Scientist: A helix glutamate, gripped by both side chain and backbone, marks this site on UPF0235 protein TMO_3099 from Tistrella.

The target sequence is: MSDDMTGMAAPAVEREGPANVSIFVKVQPKARKAAIEPARDDGHGRMRLQVKVTAAPEDGKANAAVERLVAEALGIARNRVRVVQGVTDRAKRLGIEGEGFADAEDIAARARGLGA

The starting antibody Fv, numbered sequentially along each chain, is: VH: EVQLVQSGAELKKPGESLKISCKASGYSDDTNWIVWVRQMPGEGLEWMGSIGHESGITRYSLSFEGRVTFSVDKSTTTAYLQWSSLKVSDSAIYYCARAKFLDKYSLAFDPWGQGTLVTVSS VL: DIVMTQSPSSLSASVGDRVTITCRASQSIGSYLNWYQQKPGKAPKVLIYAASKLQSGIPSRFSGSGSGSHFTLTISSLQPEDFATYYCQEYNYASVETFGQGTKVEIK

Here is the predicted structure of the unmutated complex.
């Protein structure tokens, strides 16, 4: 059976097994104010939530600010959000561990609403 | 530690606007949300909603959506609760609190402000 | 929507008494439950979080138990400063917070 994913970018929010959620983001450091804005196609087949932080890009400051901002927006503890890919890139993947399937489902649902 | 200091008591008439404040002092980088809680005379605690300290994202309980507005000024570490048109039924004590994770999964309101008494009467 | 129901609504007790207050949730909330104390004219303060964990600085005569939809706050030996109103609060990862209606503990 052939796939029907032709021409569609992968979503910004994906489940990663039964208890984990990934959020794909594009980060703008040194922004005037912190913000989470609607996801956009990155031109490489991935929708990415647009994330602005005031922190500088150096020494992990932007990563920490993104982790804090996204955790706040989701209503979860800061230490539950980690940059797991793209540590030095503006295009990043955030990993979130749920406290089980139901928690991860709720996190994913809330994450799909970010930027709206 | 963090302390939340609220603005003083208000005596207002129906139809007037009001903006009350909640200023954080001390160490505040742990604040995730400022929450607002209403306590009507002789009654219990009623969660009104929250505002994210960093994001400015608001969540309102159904009872208060459209009735009040939350805002935050990060430069002064001050949160605000605002009515555009007060009713007599808005007479209550209004608390702010910091919603903080005490561990990875456990959220609690700590500390609380001292409360602001709002009296609305003709 | 989750409804939190406390019982009793009020009780009278003497210093030294063992006091038990219950809180029931209309659906399972795991251990996502806090207990607060409020004295007259004062802001509430958290006593117990995660159903059973004692907040720093709270005396060990306070304890919490339960999970799912049925929770208990116990004061093992009531002290004069414990006459107050006690509230349970559910919190869930959806960021909706609901308080019980409160239990007033009065001097007998």
């Amino acid at each position: 059976m052939s796939d029907d994913m032709t021409g569609m970018a992968a979503p910004a929010v994906e489940r990663e097994g039964p208890a984990n959620v990934s959020i794909f983001v594009k980060v703008q450091p040194k922004a005037r104010k912190a913000a989470i804005e609607p996801a956009r196609d990155d031109g490489h087949g991935r929708m990415r939530l647009q994330v602005k932080v005031t922190a500088a890009p150096e020494d992990g400051k932007a990563n920490a600010a993104v982790e804090r901002l996204v955790a706040e927006a989701l209503g979860i503890a800061r230490n539950r959000v980690r940059v797991v890919q793209g540590v030095t890139d503006r295009a990043k993947r955030l990993g979130i561990e749920g406290e089980g399937f139901a928690d991860a489902e709720d996190i994913a649902a809330r994450a799909r609403g970010l930027g709206a | 530690e963090v302390q939340l200091v609220q603005s003083g008591a208000e005596l207002k008439k129906p139809g007037e606007s009001l903006k009350i404040s909640c200023k954080a002092s001390g160490y505040s980088d742990d604040t995730n949300w400022i929450v607002w809680v209403r306590q009507m005379p002789g009654e219990g605690l009623e969660w009104m909603g929250s505002i994210g300290h960093e994001s400015g994202i608001t969540r309102y309980s159904l009872s208060f959506e459209g009735r009040v507005t939350f805002s935050v000024d990060k430069s002064t570490t001050t949160a605000y609760l605002q009515w555009s048109s007060l009713k007599v039924s808005d007479s209550a004590i209004y608390y702010c609190a910091r919603a903080k994770f005490l561990d990875k999964y456990s959220l609690a309101f700590d500390p609380w402000g001292q409360g602001t008494l709002v009296t609305v009467s003709s | 929507d989750i409804v939190m129901t406390q019982s009793p609504s009020s009780l009278s007790a003497s210093v030294g008494d063992r006091v038990t207050i219950t809180c029931r949730a209309s659906q399972s909330i795991g251990s996502y439950l806090n207990w607060y104390q409020q004295k007259p004219g004062k802001a509430p303060k958290v006593l117990i979080y995660a159903a059973s964990k004692l907040q720093s600085g709270i005396p060990s005569r306070f304890s919490g138990s339960g999970s799912g939809s049925h929770f208990t706050l116990t004061i093992s030996s009531l002290q004069p400063e414990d006459f107050a109103t006690y509230y349970c609060q559910e919190y869930n990862y959806a960021s909706v917070e609901t308080f019980g209606q409160g239990t007033k503990v009065e001097i007998k």

Colleague: That glutamate is target E72, hydrogen-bonded by heavy-chain W33, H53, E54 and S55. All structures and binding outcomes here are computed, not measured.

Scientist: What do heavy-chain Y105E and light-chain Y93H do?

Colleague: They are expected to reduce affinity greatly. In CDR-H3, Y105 lies against target R80 and E99; in CDR-L3, Y93 touches target D103 and D106 and hydrogen-bonds to R110 through its backbone. The candidate has no reliable pose, though glutamate beside E99 could be repelled.

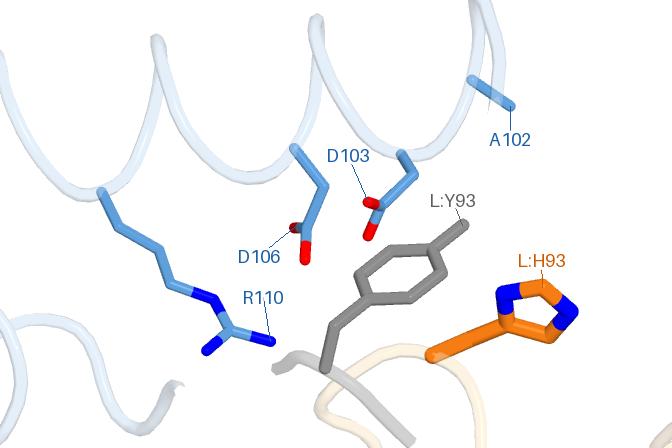
Light-chain Y93H near target D103, D106 and R110, with the old side chain gray, the new orange and target residues blue. Here and below, any dashes link polar atoms that lie close in one sampled model; some don't hold up in repeat predictions, and the text doesn't count them.

Scientist: And heavy-chain D30E with G52Y?

Colleague: That is a far poorer predicted binder, with no dependable placement. D30 in CDR-H1 only grazes target R78, as G52 in CDR-H2 does E72. A ring replacing glycine may crowd the loop holding E72.

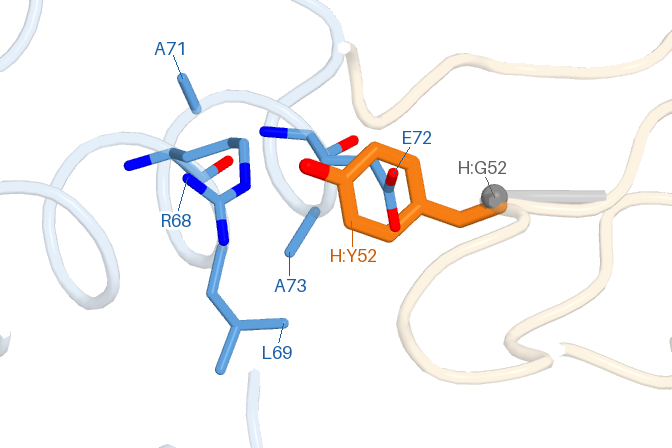
Heavy-chain G52Y, overlaid on the earlier pose, near target L69, E72 and A73.

Scientist: How about heavy-chain W33L and F101L with light-chain Y93H?

Colleague: Expected affinity falls sharply. W33 hydrogen-bonds to the target's E72 backbone, while F101 in CDR-H3 covers the target loop G75, I76 and A77. Leucine can neither donate that bond nor offer a flat ring, but without a trustworthy pose the cause is uncertain.

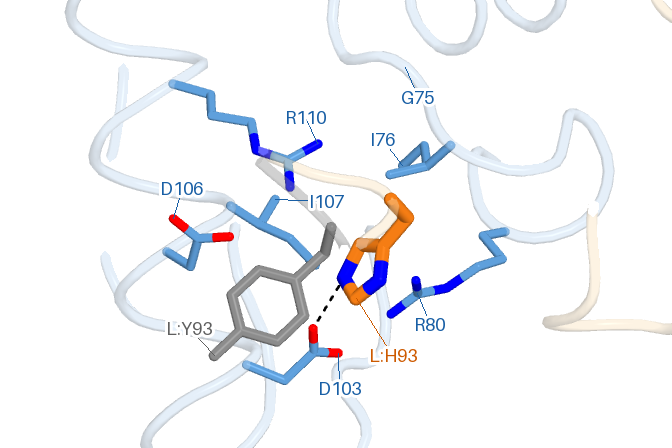
Light-chain Y93H near target D103, D106 and R110.

Scientist: What of heavy-chain D30Y and F101M with light-chain Y93R?

Colleague: They make a much poorer predicted binder, its position unresolved. Arginine might suit target D103 and D106, but R110 is nearby too, and flexible methionine may cover the target loop less well than phenylalanine.

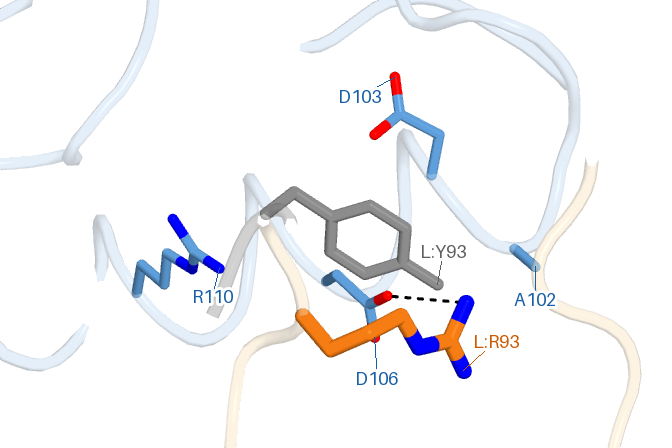
Light-chain Y93R beside target D103, D106 and R110.

Scientist: Suppose heavy-chain D30Y comes with Y105L.

Colleague: The pair is expected to reduce affinity severely, and no clear pose emerges. Leucine stays hydrophobic but lacks the ring that rests on target R80 and E99. That may matter, although D30Y could contribute.

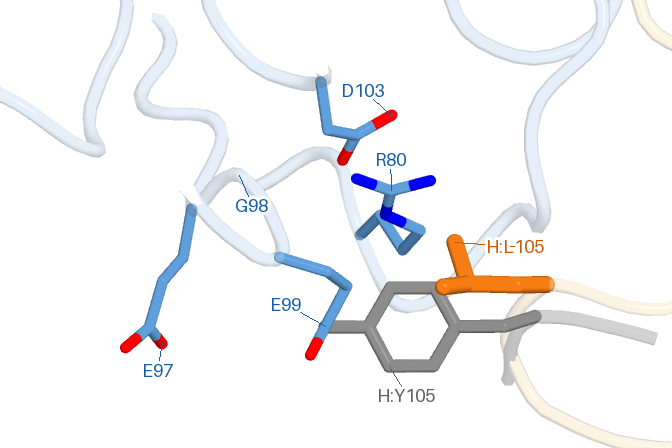
Heavy-chain Y105L near target R80, E97 and E99.

Scientist: What about heavy-chain F101L and light-chain Y32F?

Colleague: This candidate is a far poorer predicted binder. Y32 in CDR-L1 touches and hydrogen-bonds to target E99, and phenylalanine lacks its hydroxyl. F101's ring goes too, and with the pose uncertain, the two losses cannot be separated.

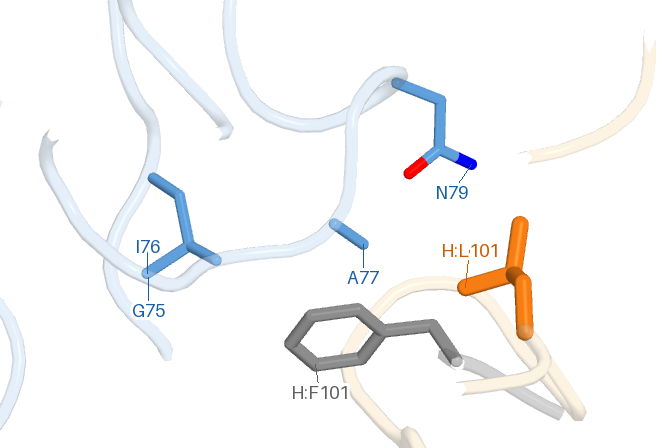
Heavy-chain F101L beside target G75, I76 and A77.

Scientist: And heavy-chain G52N with Y105R?

Colleague: A large drop in affinity is expected, with no settled pose. Arginine could pair with target E99 but would also meet positive R80. Asparagine, like tyrosine, may need room near target E72 that glycine does not.

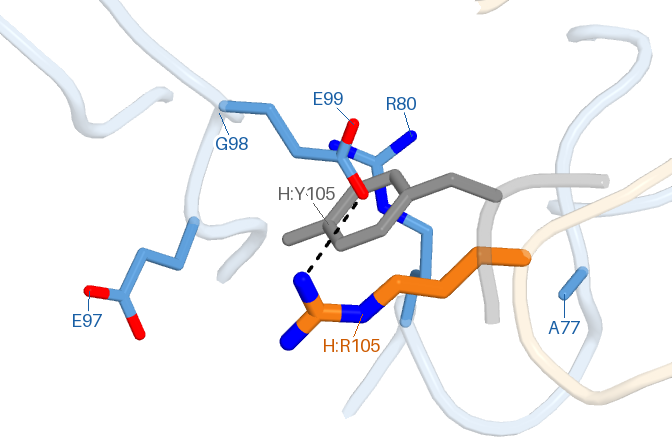
Heavy-chain Y105R near target R80, E97 and E99.

Scientist: How do heavy-chain F101N and light-chain Y93H fare?

Colleague: They give a much poorer predicted binder that cannot be placed reliably. Small, polar asparagine seems ill suited to covering target G75 through A77, though histidine's share is unknown.

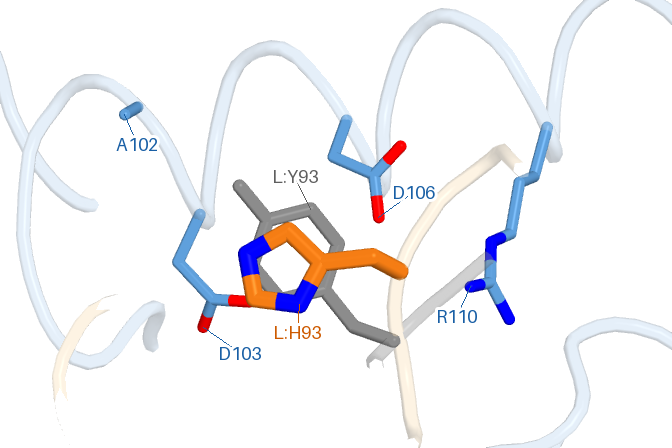
Light-chain Y93H alongside target D103, D106 and R110.

Scientist: What happens with heavy-chain D30Q, N32Y and E54H?

Colleague: They are expected to reduce affinity greatly. E54 in CDR-H2 forms a salt bridge with target R68, which histidine cannot reproduce. N32 only brushes target E72 and R78, so tyrosine might crowd them. No credible pose tests either idea.

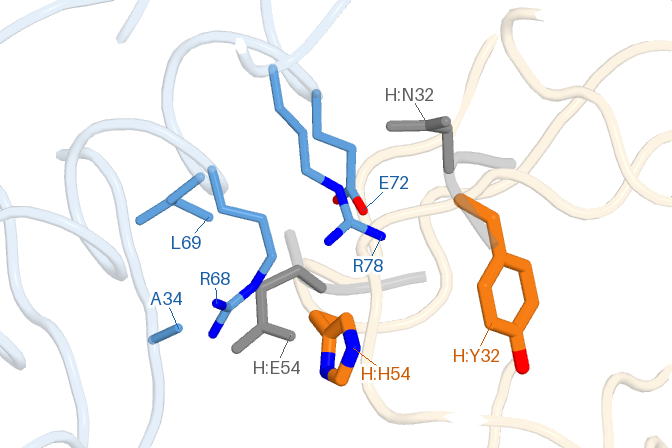
Heavy-chain E54H and N32Y, overlaid on the earlier pose, near target R68, E72 and R78.

Scientist: And heavy-chain E54Y with light-chain S95F?

Colleague: That is a better predicted binder and becomes the working design. Y54 gives up the salt bridge but keeps the backbone hydrogen bond to target E72 and nestles against A34, R68 and L69. In CDR-L3, S95 makes no lasting contact, whereas F95 rests on target G75. Added ring packing plausibly outweighs the lost charge pair, though neither replacement can claim the gain alone.

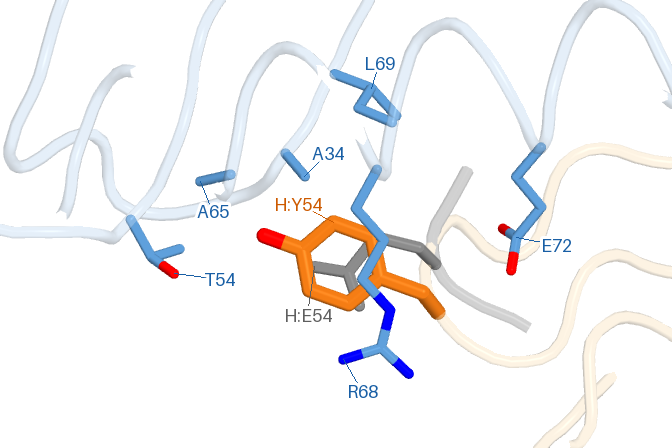
Heavy-chain E54Y among target A34, R68, L69 and E72.

Scientist: On that design, what do heavy-chain S28E, I57F and Y105N do?

Colleague: Expected affinity drops steeply. Position 28 stays out of steady contact, and F57 extends its packing from target A73 to I36 and L69. But N105 scarcely reaches target R80 and E99, and heavy-chain K104 stops packing against R80. Loosening CDR-H3 may cost more than F57 adds.

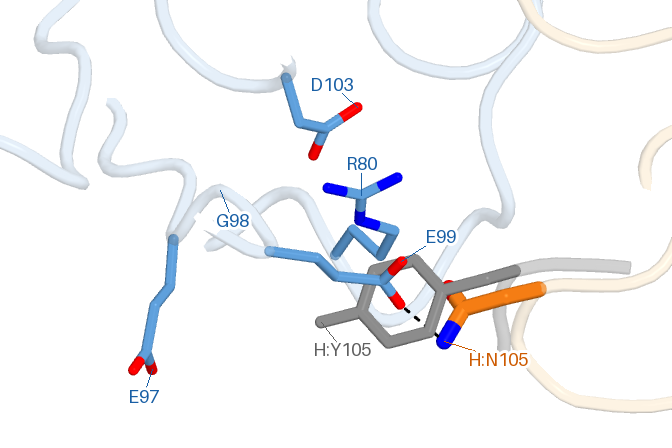
Heavy-chain Y105N near target R80, E97 and E99.

Scientist: What about heavy-chain D29E and Y105N with light-chain Y93H?

Colleague: The result is a poorer predicted binder. In the working design, D29 in CDR-H1 forms salt bridges with target R68 and R78; E29 keeps only the backbone hydrogen bond to R78. N105 now hydrogen-bonds to target R80 and E99, while H93 trades packing on D106 for a hydrogen bond to D103 and contact with R110. Light-chain F95 also reaches R110, but heavy-chain F101 leaves target G75. The gains apparently fall short of the losses.

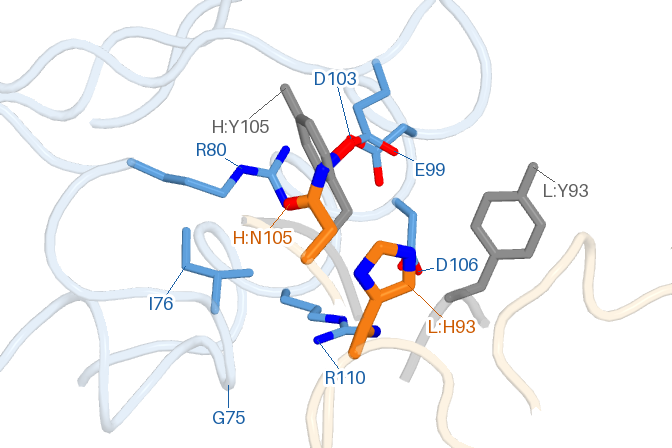
Heavy-chain Y105N and light-chain Y93H near target R80, E99, D103 and R110.

Scientist: And heavy-chain N32K and Y54R with light-chain Y93R?

Colleague: These are expected to reduce affinity markedly, leaving no dependable pose. Each adds positive charge near a target arginine, respectively R78, R68 and R110, so repulsion is plausible. Y54's ring packing is also forfeited.

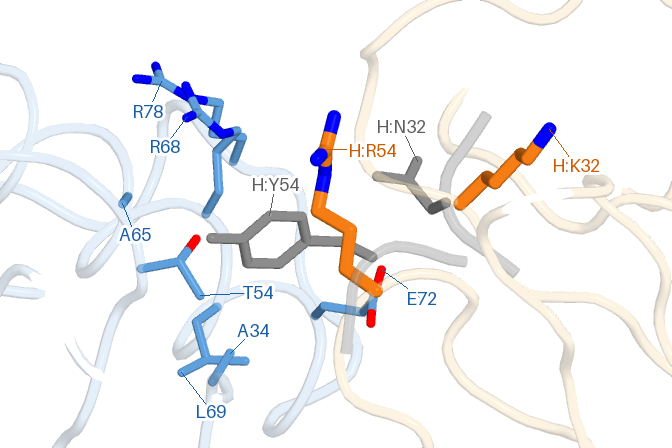
Heavy-chain Y54R and N32K near target R68, E72 and R78.

Scientist: How about heavy-chain D30Q, Y54W and F101E?

Colleague: They yield a far poorer predicted binder, again without a clear pose. Tryptophan may be too bulky beside target A34 and L69, or glutamate may put an unwelcome charge on the loop that F101 covers.

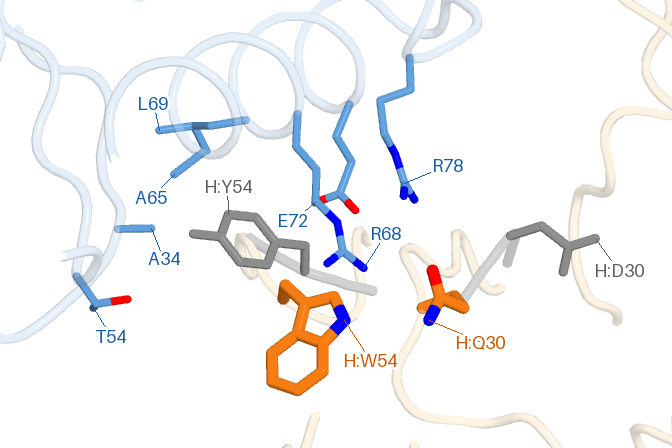
Heavy-chain Y54W and D30Q, overlaid on the earlier pose, near target A34, R68, L69 and R78.

Scientist: What do heavy-chain W33N and light-chain N92L and Y93H do?

Colleague: Together they are expected to enhance affinity, and all are carried forward. N33 loses tryptophan's packing on target E72 and G75 but keeps the hydrogen bond to E72's backbone, which leucine's side chain cannot make. H93 hydrogen-bonds to target D106, while position 92 has no steady contact before or after. Heavy-chain T31 now touches target E72, heavy-chain R59 bonds to the target's A73 backbone, and light-chain A94 meets target R110. The smaller side chains may let neighbors settle closer. Y93H evidently can be accommodated, despite appearing in poorer candidates.

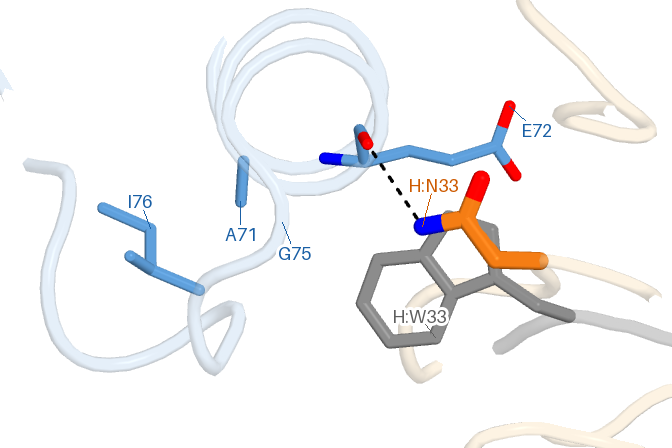
Heavy-chain W33N beside target A71, E72 and G75.

Scientist: Which design is best overall?

Colleague: This one, a far better predicted binder than the start, with a confidently modelled interface. It carries heavy-chain W33N and E54Y and light-chain N92L, Y93H and S95F.

Its sequence is: VH: EVQLVQSGAELKKPGESLKISCKASGYSDDTNNIVWVRQMPGEGLEWMGSIGHYSGITRYSLSFEGRVTFSVDKSTTTAYLQWSSLKVSDSAIYYCARAKFLDKYSLAFDPWGQGTLVTVSS VL: DIVMTQSPSSLSASVGDRVTITCRASQSIGSYLNWYQQKPGKAPKVLIYAASKLQSGIPSRFSGSGSGSHFTLTISSLQPEDFATYYCQEYLHAFVETFGQGTKVEIK

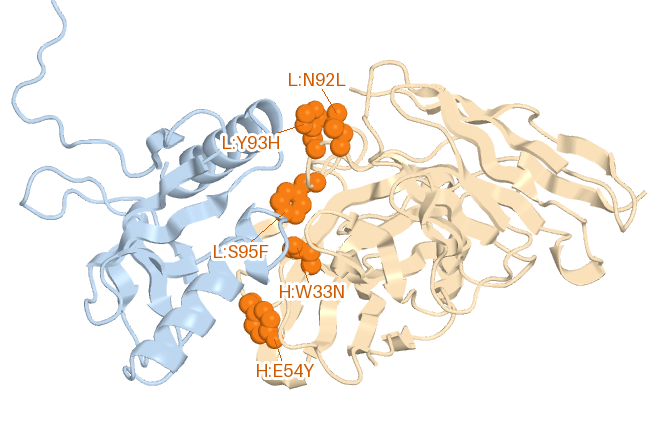
The final complex, with the target pale blue, the binder pale orange and side chains differing from the start as orange spheres.

Scientist: So what does this target want from a binder?

Colleague: The predictions favor surrounding target E72 with hydrogen bonds, from the backbone of heavy-chain 32 and 53 through 55, the serine at 55, and a donor at 33, where asparagine suffices. They also favor aromatic rings: heavy-chain Y54 against target R68, heavy-chain F101 and light-chain F95 around target G75, and heavy-chain Y105 across target R80 and E99. Light-chain Y32 supplies a hydroxyl for E99, and light-chain H93 a polar partner for target D106.

They disfavor removing the rings at heavy-chain 101 and 105, enlarging heavy-chain G52 and adding positive charge beside the target's arginines. Every candidate altering heavy-chain D30 also fares worse, which its faint contact does not explain. Since replacements always come in groups, these preferences remain inferences.